# Tuning a nanobody against a PilZ domain

The nanobody covers a patch of β-strands and loops on a PilZ domain-containing protein from a Candidatus Fermentithermobacillaceae bacterium. This surface mixes exposed aromatic and aliphatic side chains with charged ones. All structures and outcomes here are computed, and none has been measured in the lab.

Target: MTRNDDTQRRRDYRSSAAYPVWYRDLRSVEQDGEWIRSVSRDLSGGGVCIQMPDAPPVQRKPGDLLEVQVVVPPTPVFAIAEVVRVFQDDSGAWYAGVMFASIDAGDRDRIVSAVLREGVKNR

Starting nanobody: DVQLVESGGGLVQAGGSLGLSCAASGTTISDNIMGWYRQAPGKQREMVATSESGSAPFYADSAKGRFTISRDNAKNTVYLQMNSLKPEDTAVYYCNYVTWDSGYQPQDYWGQGTQVTVSS

Co-folded model of the target and the binder:
């Protein structure tokens, strides 16, 4: 843990701002794709927590793979992500926390920059 | 307006190799995500490999170490090199391209598929 610690800390910083998210199951893609629209609960360079607007995700579990699109102006970021947790908040809304398994390095940097700017605004 | 045409499928013996190509037309569209999927009889279509420009490819466990996705942006073509083929790899292989519209809604394009048959 040396010079890369600072880079990793920046990737771990989270924003609770709601970013538009589209996602779908990587392994069960039907014709024309079935992208589901939602929003992020939190976002970092390492992953996104997605609100699940569909029925309770009983069939969604850690290890499931998703294609995700996170809208971070000026363009969307596409990634392959792995579900690491599924949980319900106090209001009864369901969420999936997902980690990016494959993401363009420049797009990750755009996420990190956007998230850090949101942190400054919130101070 | 985007069209994808797969080629390179055929009959091959177990242990053999086969190279698939997917030529895209509608060349004004930026290529951010290309993928190969396959569907065996009676099964759901499943991901084999995905390629996003600027990142390492992602592979299904069944493909790791045997299959390689690559792209040639000048030819607007994505490839799947399949080595050490097994009868379980028998399927129709589909090329996928994902982009977005002006509202950031994802847009999928699929080819018609190419048959790969691996005999024992």

Numbering is sequential along each chain, without an antibody scheme. Mutations are always in the binder, and each trial starts from and is compared with the reference, the best design so far.

## CDR2 and the acidic edge

Trial 1 combines E52→I, P57→A and D101→S, and is predicted to strengthen binding. Binder E52 sits near the like-charged target D107, whereas isoleucine packs against target A79 and S102. Binder A57 grazes target S102, where proline has no stable contact, and position 101 has none before or after. Relief of repulsion is plausible, though no mutation is tested alone. All three enter the reference.

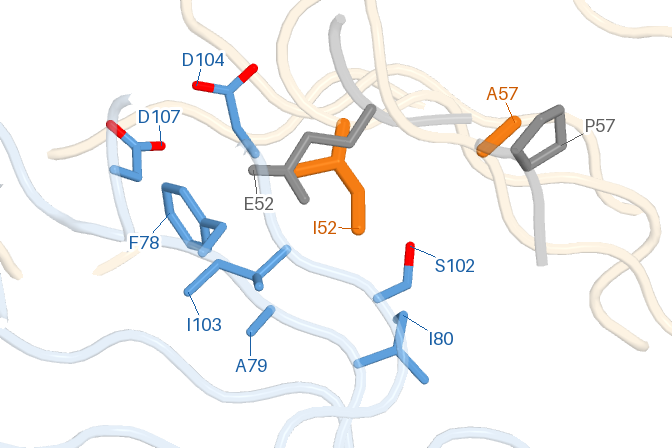
E52→I and P57→A near target A79, S102 and D107, with old side chains gray, new ones orange and target residues blue. Each close-up shows one of several predicted models, with close polar atoms joined by dashes; the text goes by what most predictions agree on, which may be fewer bonds.

## CDR3 along the target's loop and tryptophans

Trial 2, Y104→F, is predicted to be harmless. The tyrosine lies against target V71, T75 and P76 and hydrogen-bonds to the backbone of P74. Phenylalanine loses that bond but packs on V71, P74 and P76, keeping the backbone hydrogen bond to target Q69. The hydroxyl looks dispensable, but with no gain the reference stays.

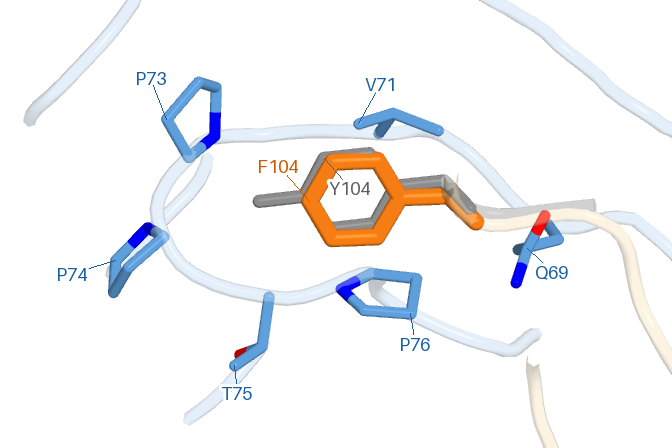
Y104→F beside target Q69, V71, P74 and P76.

Y104→K, in trial 3, is predicted to be very harmful, and the model finds no convincing binding mode. A flexible, charged chain is probably a poor substitute for a ring against the target's valine and proline.

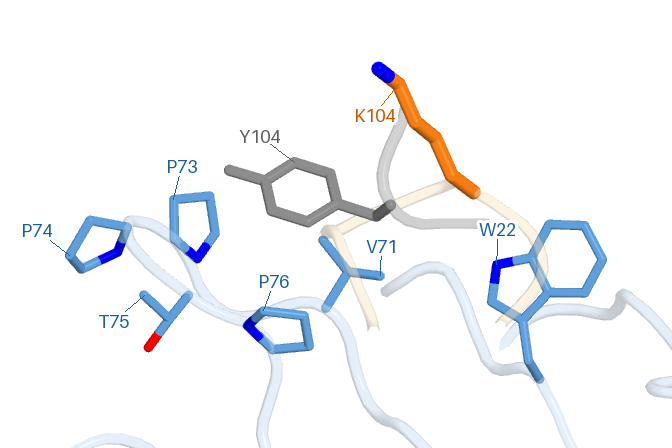
Y104→K overlaid on the reference pose, near target V71, T75 and P76.

Trial 4 makes S102→I, which is predicted to be tolerated. Neither side chain holds a contact with the target, so the extra hydrophobic bulk apparently has nothing to work with. Serine stays.

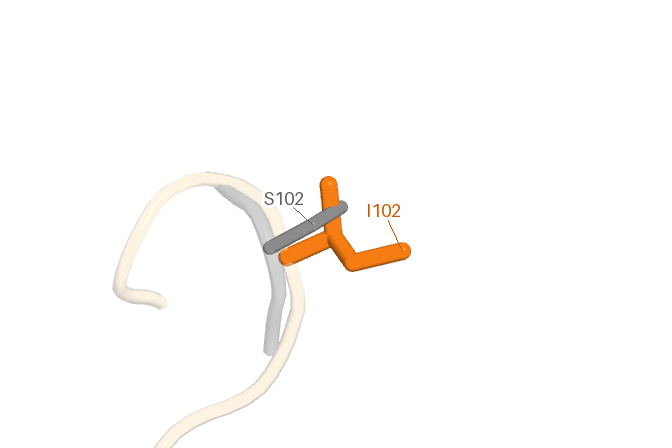
S102→I, with no target residue close enough to draw.

Trial 5 brings together S53→Y, Y104→M and P106→M, and is predicted to weaken binding greatly. No reliable pose emerges. In the reference, binder S53 touches target D104, and binder P106 nestles against target W22, W35 and Q69. Both sites change along with the ring at 104, so blame cannot be assigned.

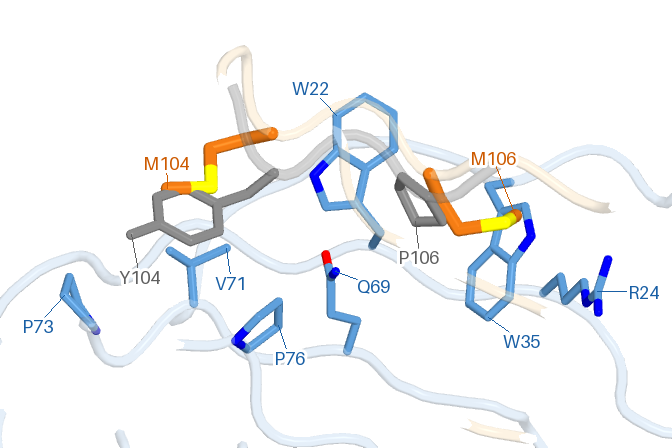
Y104→M and P106→M overlaid on the reference pose, near target W22, W35, V71 and P76.

In trial 6, W100→F is predicted to be highly damaging. Tryptophan spans target T75, P76 and F78, while phenylalanine touches Q69 and P76. Binder V98 also leaves target F78, I52 leaves target A79, and Y104 loses its backbone bond to target Q69. New contacts from binder T50 and S53 apparently do not compensate.

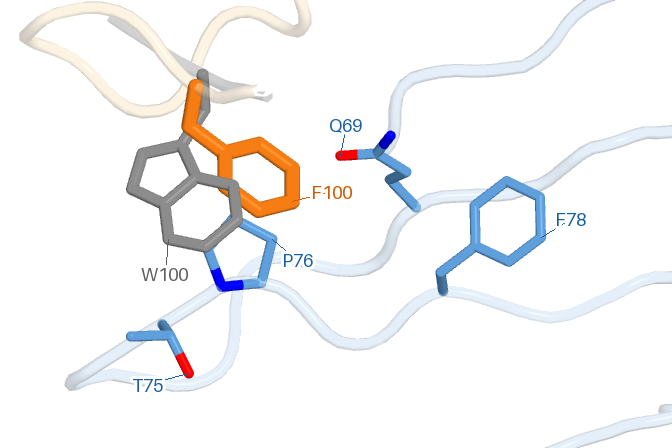
W100→F among target Q69, T75, P76 and F78.

## The strand face and its aromatic side chains

Trial 7, T50→D, is predicted to be severely harmful. The threonine has no stable target contact, yet aspartate leaves the complex without a dependable pose. The position lies near target E67 and I80, so the likely cost is a negative charge beside an acid and a hydrophobic side chain.

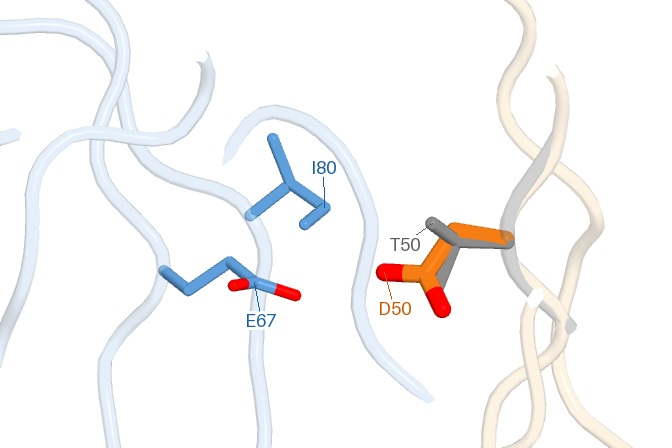
T50→D overlaid on the reference pose, near target E67 and I80.

I33→M, Y104→N and P106→N make up trial 8, which is predicted to weaken binding. Methionine keeps the contact with target F78 and adds W35 and E67. However, binder N104 loses all the tyrosine's contacts, and N106 keeps the target's two tryptophans but not Q69. Binder Q105 lets go of target W22, and D108 of target W35. The CDR3 losses may outweigh the gains, but the mutations are not separated.

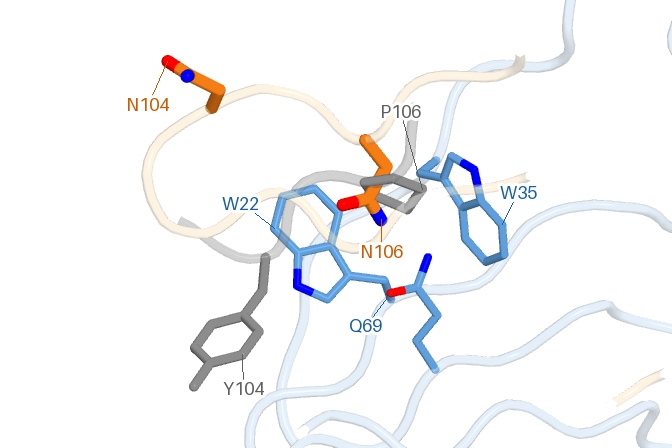
Y104→N and P106→N near target W22, W35 and Q69, with the old binder overlaid on the new pose.

Trial 9, Q105→L, is predicted to be harmful. Both side chains pack on target W22, so the local contact does not explain it. Binder V98 and W100 both come off target F78, although T50 picks it up, suggesting a less favorable seating of the loop.

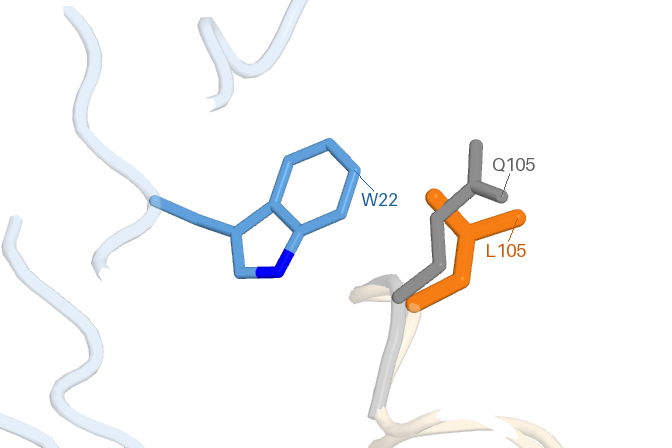
Q105→L beside target W22.

Trial 10 applies A57→L, P106→A and D108→S, a set predicted to be very damaging. The model cannot place the binder with confidence. Serine cannot reproduce the salt bridge from binder D108 to target R24, alanine offers the tryptophans less surface than proline, and leucine adds bulk near target S102. Any of these could contribute.

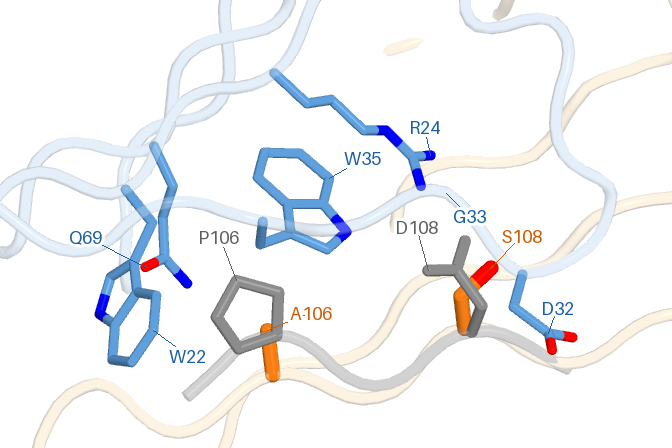
P106→A and D108→S overlaid on the reference pose, near target W22, R24 and W35.

With I33→V, Q105→V and P106→Q, trial 11 is predicted to weaken binding sharply. The pose is again uncertain. The original residues cover target F78, W22, W35 and Q69, so shortening two and making the third polar may erode packing across the patch.

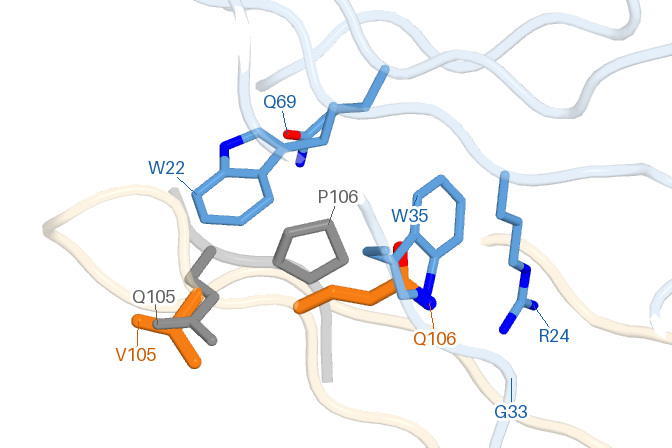
P106→Q and Q105→V overlaid on the reference pose, near target W22, W35 and Q69.

Trial 12 joins S53→D, A57→I and F58→Q, and is predicted to be very harmful, with no trustworthy pose. Binder F58 normally packs against target L65, I80 and S102, a largely hydrophobic spot that should suit glutamine poorly. The new aspartate would also face target D104. Neither explanation is isolated.

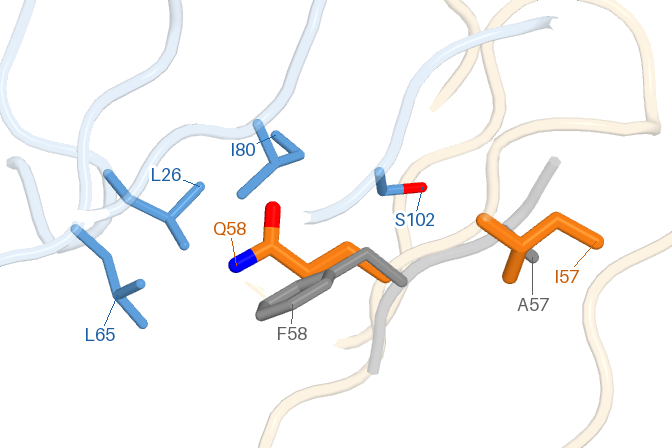
F58→Q and A57→I overlaid on the reference pose, near target L26, L65, I80 and S102.

A57→Y, in trial 13, is predicted to be harmless. A light touch on target S102 becomes a backbone hydrogen bond, which needs no particular side chain. There seems to be room for a ring but no reward, and alanine stays.

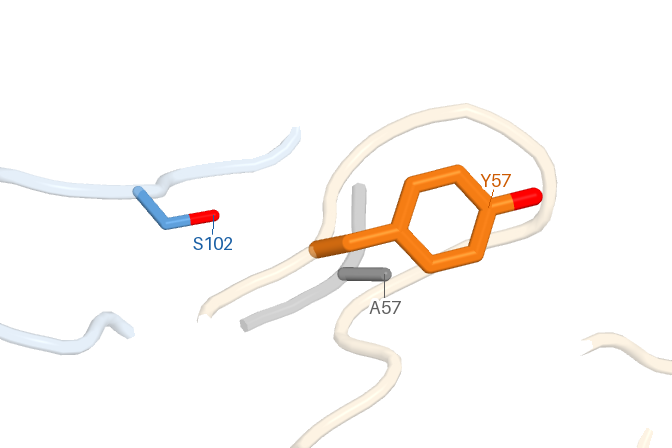
A57→Y next to target S102.

Trial 14 tests P106→L alone, and it is predicted to be highly damaging. No credible pose remains. Leucine is hydrophobic too, so proline's fit against target W22, W35 and Q69 probably depends on its compact ring or its restraint of the backbone.

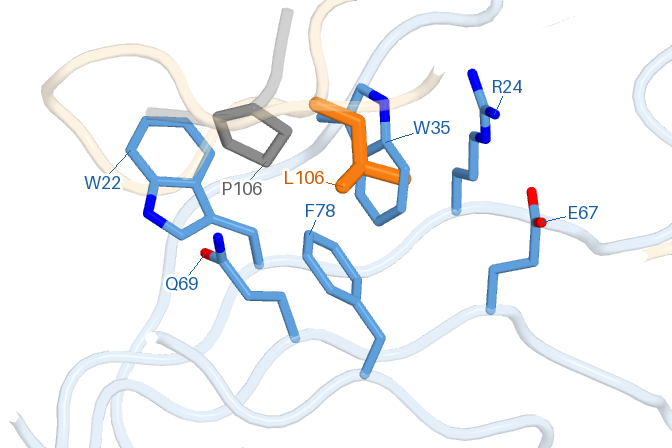
P106→L overlaid on the reference pose, near target W22, W35 and Q69.

## Position 53 at the acidic edge

Trial 15, S53→K, is predicted to be advantageous. Serine touches only target D104, while lysine packs along D104 and D107 and forms a salt bridge with D107. That pairing appears to outweigh the nearby positive charge of target R110. K53 joins the reference.

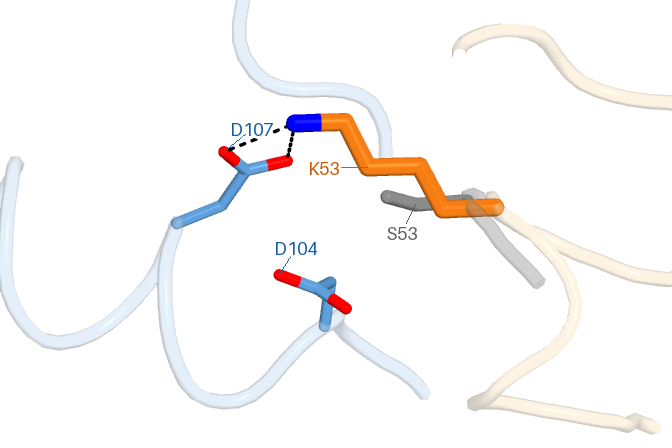
S53→K beside target D104 and D107.

In trial 16, K53→Y is predicted to weaken binding substantially. Tyrosine still touches target D104, but the salt bridge disappears, the pose shifts, and binder S55 loses its hydrogen bond to D104. This edge seems to prefer a flexible cation to a bulky ring.

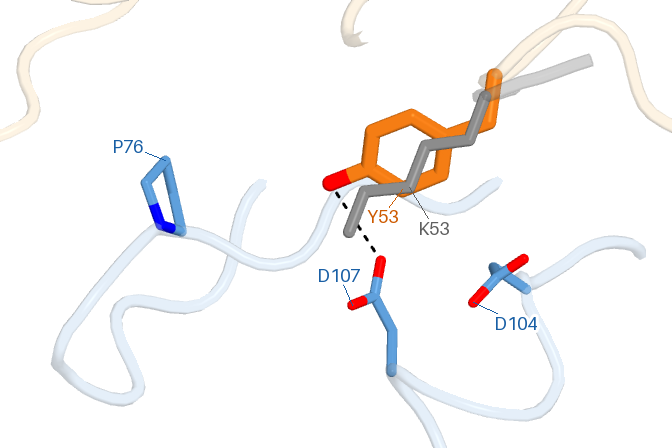
K53→Y with target P76, D104 and D107.

## CDR3 against the strands

Trial 17, P106→S, is predicted to be very harmful. Serine hydrogen-bonds to target W35 and Q69 but gives up W22, and binder V98 and W100 lose target F78. As with leucine, the result suggests that proline's shape and rigidity are hard to replace.

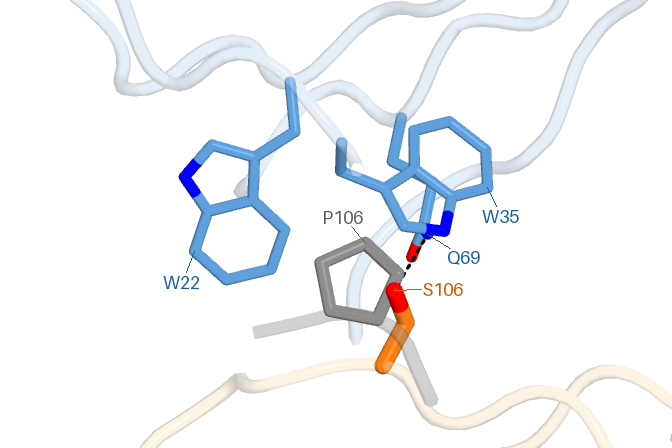
P106→S among target W22, W35 and Q69.

W100→L, in trial 18, is predicted to be helpful. Of the tryptophan's partners, leucine keeps only target P76, and binder I52, V98 and Y104 lose the same contacts as with phenylalanine. This time, though, new backbone hydrogen bonds form, from binder T99 to target Q69 and from binder S101 to target W22 and Q69. The smaller, branched side chain may let CDR3 settle against the strands in a way neither ring does. L100 is kept.

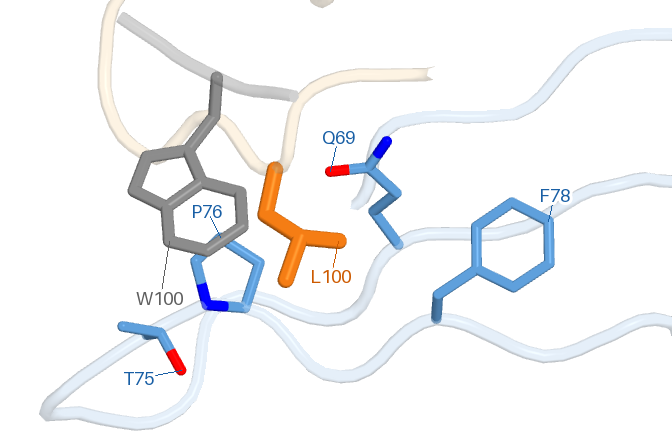
W100→L among target Q69, T75, P76 and F78.

## The whole interface

The best design overall carries E52→I, S53→K, P57→A, W100→L and D101→S. Its interface is modelled with confidence, and it is predicted to bind far more strongly than the start.

Final nanobody: DVQLVESGGGLVQAGGSLGLSCAASGTTISDNIMGWYRQAPGKQREMVATSIKGSAAFYADSAKGRFTISRDNAKNTVYLQMNSLKPEDTAVYYCNYVTLSSGYQPQDYWGQGTQVTVSS

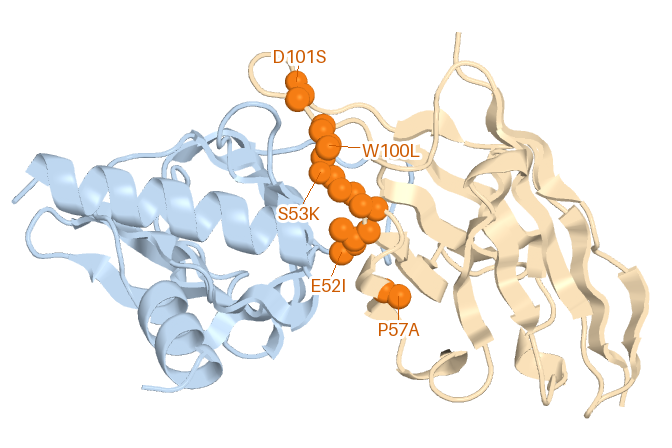
The final complex, with the target pale blue, the binder pale orange and side chains that differ from the start as orange spheres.

The predictions favor hydrophobic cover for the strand face, with binder I33 and I52 on target F78, and binder F58 on target L26, L65 and I80. At the target's tryptophans they favor proline at 106 and glutamine at 105, with binder D108 pairing with target R24 nearby. Leucine is preferred at 100, where it accompanies backbone hydrogen bonds to target W22 and Q69. At the acidic edge, the preference is for an uncharged residue at 52 and a lysine at 53 that reaches target D107.

Binder positions 57 and 102 accept the larger residues tried alone. Position 104 accepts either tyrosine or phenylalanine while W100 is present, though it has no stable contact in the final model. The changes to avoid, by these predictions, are aspartate at 50, tyrosine at 53, phenylalanine at 100, lysine at 104, leucine at 105 and replacing the proline at 106.